# Sequence changes in a minibinder against 2-oxo-4-hydroxy-4-carboxy-5-ureidoimidazoline decarboxylase

The target was 2-oxo-4-hydroxy-4-carboxy-5-ureidoimidazoline decarboxylase from Verrucomicrobiales.

Target sequence: MSLSQLNAAVDEDFVSVLGGIYEHSDWVPRRLVHQRPFSSAENLRLAMRQVVEQASDSEKLALIRAHPDLAGKLVKAGLLTRESTREQAGLGLDRLEEEEYDQFQNKNALYQEKFGFPFIICARMTTKRGVLIAFETRLGNSRENEISEALIQIHEIARLRLEDALQE

Starting binder, the first template: MSFSEKEIREYLAELLQFMYGLSEKKARKIVKKFVKENNLDLKEFLNKHAPRDLQEEVFKFYEEQ

Modelled complex:
């Protein structure tokens, strides 16, 4: 769907098309329905980012917690959204051998135990080695820094998903 | 940090290949130049900064070549 078509769409179609940009967070495009028309894809991207940045702490945490674990049970079971499935498949996280799968489960568990939310990284902007390096370095951060880092990663995921969603 | 300097250089070379379609040989040359010209200790950098920051710096370095 083009930007022009999104600007002209009925409210629920606008929300539906953009509902996967921020994981399970269709409240983001829903808050933008009445700000149409958007003059560019970049202006739409920045508007969605701003909705998240101005959201309450509880809404930000809910957005973070809506994300699946990397290489988790839902990846293996094929129960992720289309967007999350494609992103993780790009790193081969759906095809891990048992030892490597266990490594990711252990790291996810350590991260979740320390911070109370899933480890989030933009898979399309890194490699499997980069994920492992990020796990190690980010486990050493404060919770406040990790919330900030998670939101940065979420905005990067959203940027790439929006690029894919907009046909010109 | 459990990753060696060599492993971190390999990570940066992988990123450049992934993002810019570079050959392994060219990516390794760019990483070597990046580390040398910025006088970087990659392990120390990652003890103090996010991997995202290092990623951004190597991308910026390549794009300015």

All structures and outcomes here were predicted computationally, and none was checked by experiment.

## 1. p.Pro51His

The likely effect of p.Pro51His was stronger binding. In binder helix 4, Pro51 had rested against target Ala134 and Thr137; histidine kept Ala134 but left Thr137. Elsewhere, binder Phe18 and Leu46 picked up target Thr126 and Thr137, respectively, while binder Glu14 lost its hydrogen bond to target Thr127. The benefit may have come from this wider resettling. The mutant became the template.

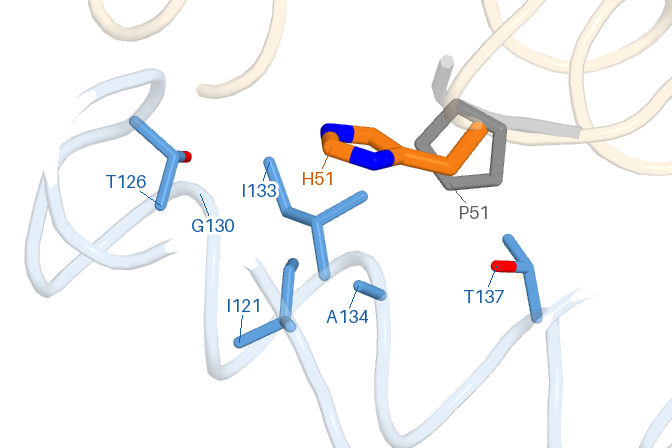
The p.Pro51His site, with the old side chain gray, the new one orange and target residues, including Ala134 and Thr137, blue. Only one of the repeated predictions is pictured each time, with dashes for its possible hydrogen bonds; the description keeps to bonds found in a majority of the models.

## 2. p.Phe18Tyr and p.Leu46His

The takeaway for p.Phe18Tyr with p.Leu46His was that predicted binding deteriorated sharply. Binder Phe18, in helix 1, had touched target Arg124, Thr126 and Thr127, and binder Leu46, in helix 3, had touched target Thr137. The mutant could not be placed reliably. Both changes put polar groups on nonpolar contact residues, perhaps without hydrogen-bond partners, but neither could be blamed individually.

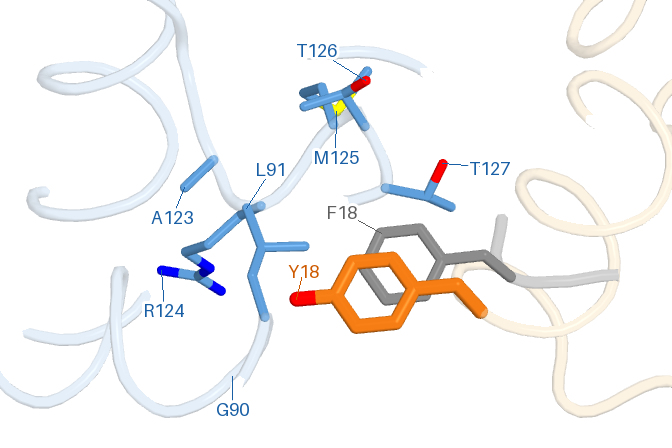
The p.Phe18Tyr change beside target Arg124, Thr126 and Thr127.

## 3. p.Glu14Leu and p.Arg52Met

The mutant carrying p.Glu14Leu and p.Arg52Met was expected to bind far more weakly than the template. Binder Glu14 (helix 1) and Arg52 (helix 4) had formed salt bridges with target Arg129 and Glu149, respectively. The binder now sat differently, with Leu14 against target Lys73 and Leu74, and Met52 grazing target Glu97 and Lys128. Charge pairing had probably helped specify the original site.

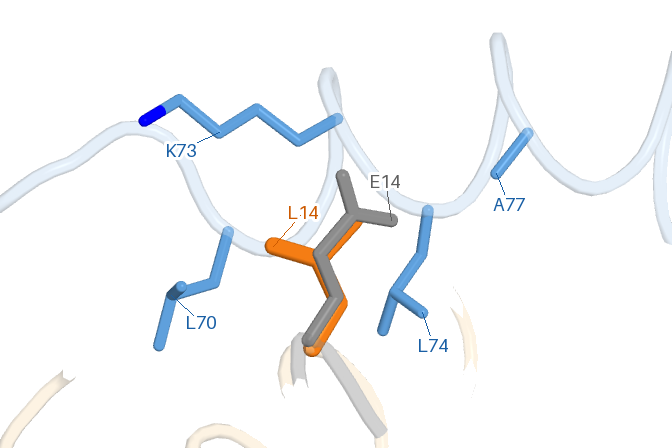
The p.Glu14Leu change near target Lys73 and Leu74, with the old binder overlaid on the new pose.

## 4. p.Met1Phe

The computed annotation for p.Met1Phe was strongly affinity-reducing. Met1, in the binder's N-terminal loop, had leaned on target Glu136. Phenylalanine kept that contact and also reached target Thr137, so the contacts did not explain the loss.

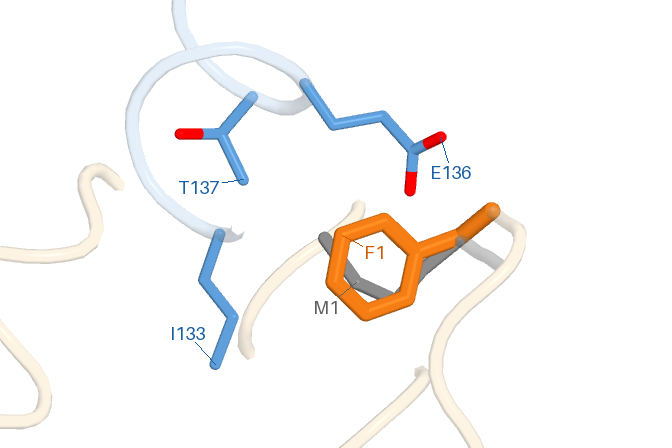
The p.Met1Phe change beside target Ile133, Glu136 and Thr137.

## 5. p.Glu7Met and p.Gln55Met

With p.Glu7Met and p.Gln55Met, the modelled binder held the target much less firmly. Binder Glu7, in helix 1, had only brushed target Arg129, whereas binder Gln55, in helix 4, had hydrogen-bonded to the backbone of target Met125. No dependable arrangement emerged for the mutant. Methionine's inability to donate a side-chain hydrogen bond was a plausible cause, although neither change was tested alone.

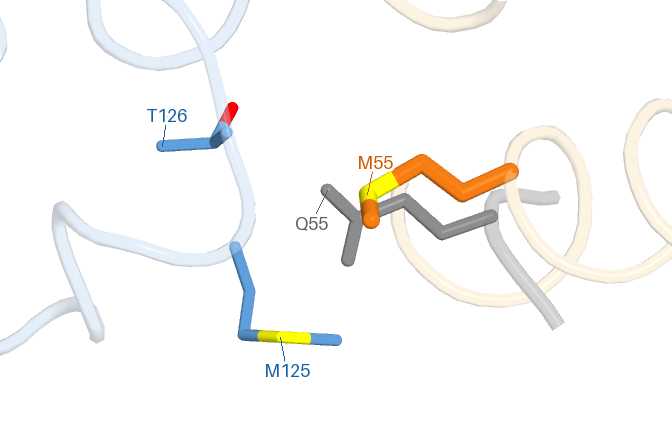
The p.Gln55Met change beside target Met125 and Thr126.

## 6. p.Glu14Ile and p.Phe18Leu

Placing p.Glu14Ile and p.Phe18Leu on the binder sent predicted binding far below the template's. Glu14 had paired with target Arg129, and Phe18 had covered target Arg124, Thr126 and Thr127. The binder relocated, setting Ile14 against target Lys73 and Leu74, and Leu18 against target Leu70 and Leu74. The resemblance to mutant 3 suggested that an aliphatic residue at position 14 encouraged the move.

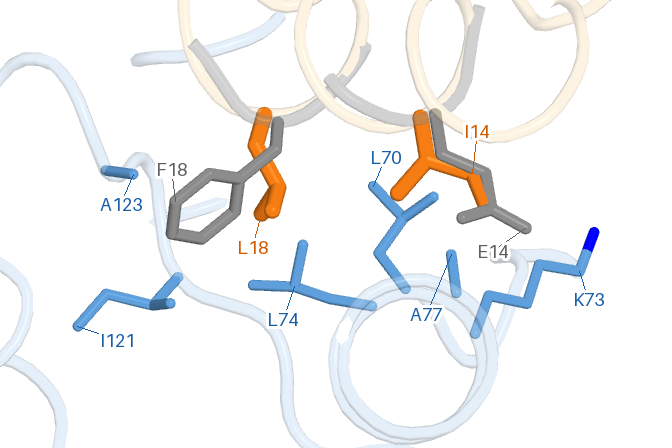
The p.Glu14Ile and p.Phe18Leu changes near target Leu70, Lys73 and Leu74, with the old binder overlaid on the new pose.

## 7. p.Phe18Lys

The predicted effect of p.Phe18Lys was that binding grew stronger. Phenylalanine had simply lain against the target loop. Lysine stayed against target Arg124 and added hydrogen bonds to the backbone of target Ala123 and Thr126. Its flexible chain and amino tip probably suited the loop's carbonyl oxygens better than a nonpolar ring had. This mutant, carrying Lys18 and His51, became the template.

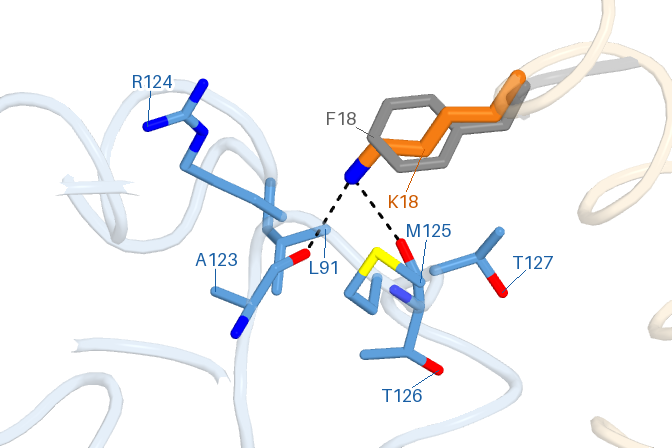
The p.Phe18Lys change beside target Ala123, Arg124 and Thr126.

## 8. p.Leu46Ile and p.Phe59Val

For p.Leu46Ile with p.Phe59Val, the takeaway was a steep decline in modelled binding. Binder residue 46 still touched target Thr137. In helix 4, binder Phe59 had skimmed target Met125, but valine found no lasting partner. Binder Leu15 lost target Thr126, although binder Glu10, Glu14 and Arg52 gained packing. These mixed shifts did not explain so large a loss; the β-branched replacements may have disturbed the binder's own helices or core.

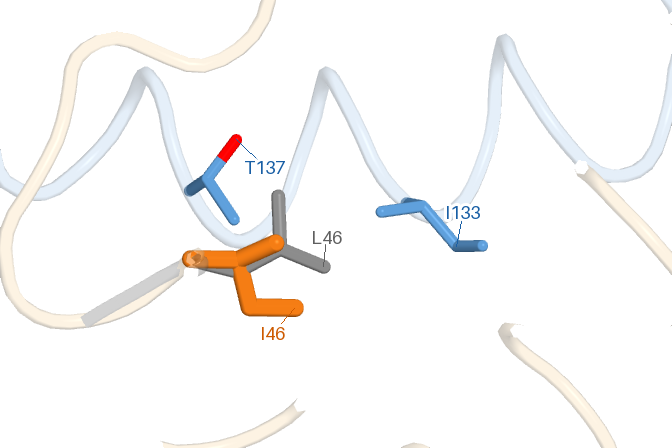
The p.Leu46Ile change beside target Ile133 and Thr137.

## 9. p.Lys18Trp

Compared with the template, the p.Lys18Trp mutant was expected to bind much more weakly. Tryptophan hydrogen-bonded to the backbone of target Arg124 but gave up lysine's bonds to target Ala123 and Thr126. A rigid indole apparently could not bridge the loop as the amino group had.

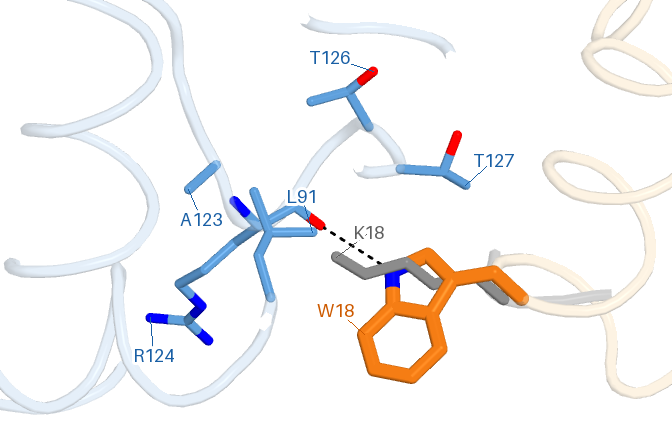
The p.Lys18Trp change beside target Ala123, Arg124 and Thr126.

## 10. p.Glu14Lys and p.Arg52Glu

Together, p.Glu14Lys and p.Arg52Glu were predicted to be severely affinity-reducing. The mutant had no trustworthy placement. In the template's arrangement, binder Lys14 would have faced target Arg129, and binder Glu52 target Glu149, presumably turning salt bridges into repulsion.

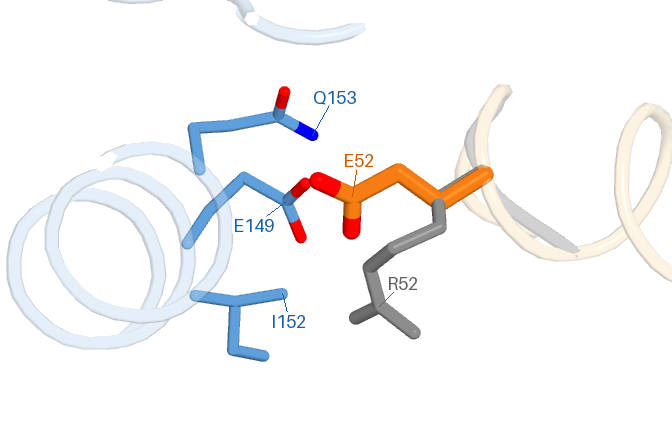
The p.Arg52Glu change near target Glu149, Ile152 and Gln153, with the mutant overlaid on the earlier pose.

## 11. p.Tyr11Trp

With p.Tyr11Trp, the binder was predicted to hold the target about as firmly. From binder helix 1, either ring covered target Arg129, Gly130 and Ile133. Binder Glu10 and Glu14 gained packing, while binder His51 lost target Ile133. The space left by the target's glycine seemed to accept either aromatic side chain. The template kept Tyr11.

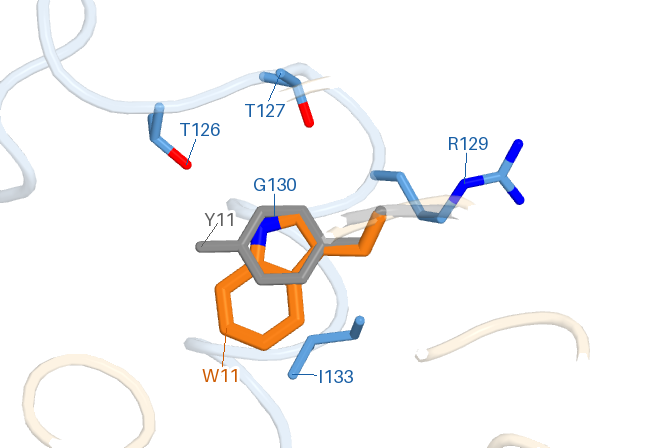
The p.Tyr11Trp change beside target Arg129, Gly130 and Ile133.

## 12. p.Glu14Met

Introducing p.Glu14Met left computed binding far down against the template. Glutamate had both lain along target Arg129 and paired with its charge; with methionine, the binder's position was uncertain. This change isolated position 14, and because methionine is similarly long and flexible, the missing carboxylate was the likely cause.

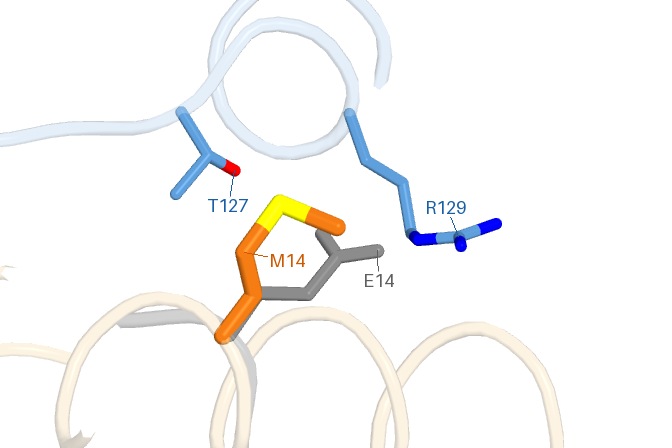
The p.Glu14Met change near target Thr127 and Arg129, with the mutant overlaid on the earlier pose.

## 13. p.His51Pro and p.Gln55Arg

The expected effect of p.His51Pro with p.Gln55Arg was stronger binding. Binder His51 had touched target Ile133 and Ala134 in this template, and the restored proline added Thr137. Binder Arg55 preserved the hydrogen bond to the target Met125 backbone, nestled against that residue and formed a salt bridge with target Glu156. Binder Glu10 and Glu14 gained packing, though binder Glu56 came near the like-charged target Glu156.

The new salt bridge was a plausible source of the gain, but p.Gln55Arg was never tested alone. Both changes entered the template.

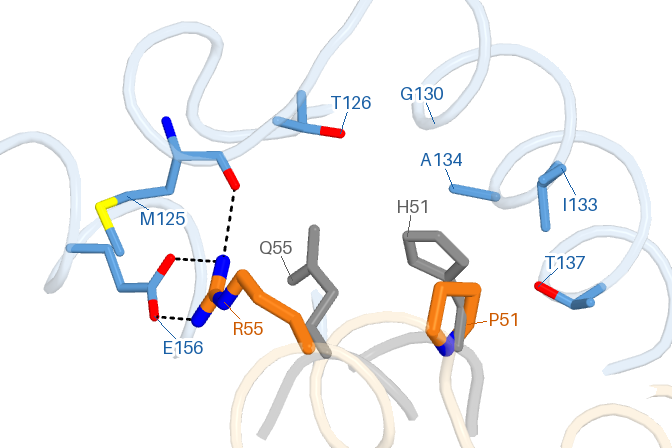
The p.His51Pro and p.Gln55Arg changes beside target Met125, Ala134, Thr137 and Glu156.

## 14. p.Pro51Gln

The takeaway for p.Pro51Gln was that predicted binding held roughly steady. Glutamine retained target Ile133 and Ala134, left Thr137 and hydrogen-bonded to the backbone of target Gly130 and Ala134. Losses elsewhere may have offset this: binder Arg55 lost its bond to target Met125, and binder Met1 its packing against target Glu136. The template kept Pro51.

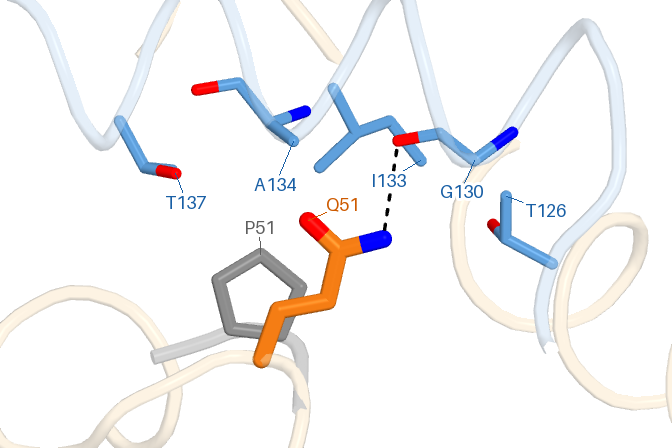
The p.Pro51Gln change beside target Gly130, Ile133 and Ala134.

## 15. p.Met1Gly and p.Ala50Ser

The mutant with p.Met1Gly and p.Ala50Ser was expected to bind about as tightly as the template. Both positions lay in binder loops. Gly1 only grazed target Glu136, where methionine had packed, and Ser50 lost alanine's faint contact with target Glu149. These contacts appeared dispensable, and neither change was carried forward.

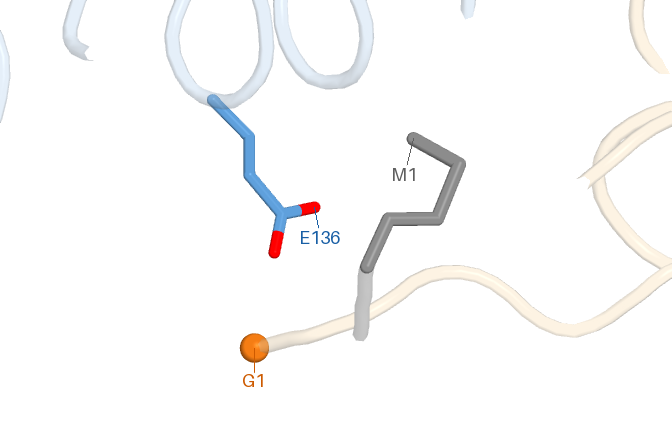
The p.Met1Gly change near target Glu136, with the old binder overlaid on the new pose.

## 16. p.Tyr11Gln

With p.Tyr11Gln on the binder, predicted binding was down relative to the template. Glutamine still reached target Arg129, Gly130 and Ile133, but probably covered them less well than a ring. Binder Leu15 gained target Thr127, while binder Glu14 lost its hydrogen bond there and binder Glu10 and Pro51 lost some packing. Tyr11 was retained.

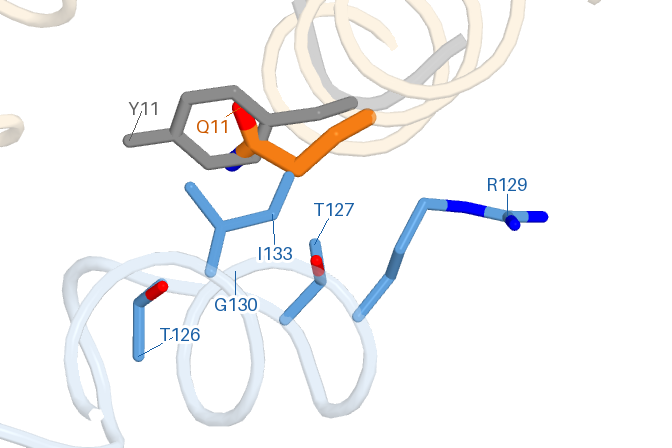
The p.Tyr11Gln change beside target Arg129, Gly130 and Ile133.

## Final design and target preferences

The best design was mutant 13, predicted to bind far better than the start. With position 51 back to proline, it differed only by p.Phe18Lys and p.Gln55Arg.

Final sequence: MSFSEKEIREYLAELLQKMYGLSEKKARKIVKKFVKENNLDLKEFLNKHAPRDLREEVFKFYEEQ

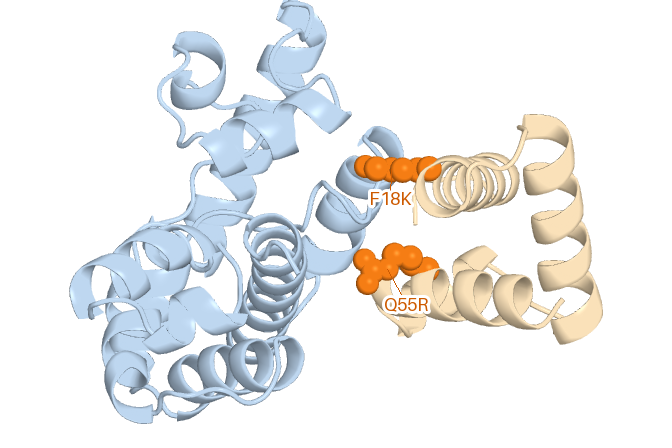
The final complex, with the target pale blue, the binder pale orange and the side chains from p.Phe18Lys and p.Gln55Arg as orange spheres.

In binder helix 1, the predictions favored glutamate at 14, joining Glu10 against target Arg129; an aromatic ring at 11, over target Gly130 and Ile133; and lysine at 18, donating hydrogen bonds to the target loop's backbone. In helix 4, they favored arginines at 52 and 55, facing target Glu149 and Glu156, although that evidence came from paired changes. Position 51 accepted proline, histidine or glutamine. Binder Ser2, Phe3, Leu15 and Met19 also lined the interface but were never varied.

The predictions disfavored removing or reversing the charge at binder position 14, bulky rings at 18 and phenylalanine at 1. They also argued against replacing Leu46 and Phe59 together with β-branched residues, even though those positions had little contact with the target.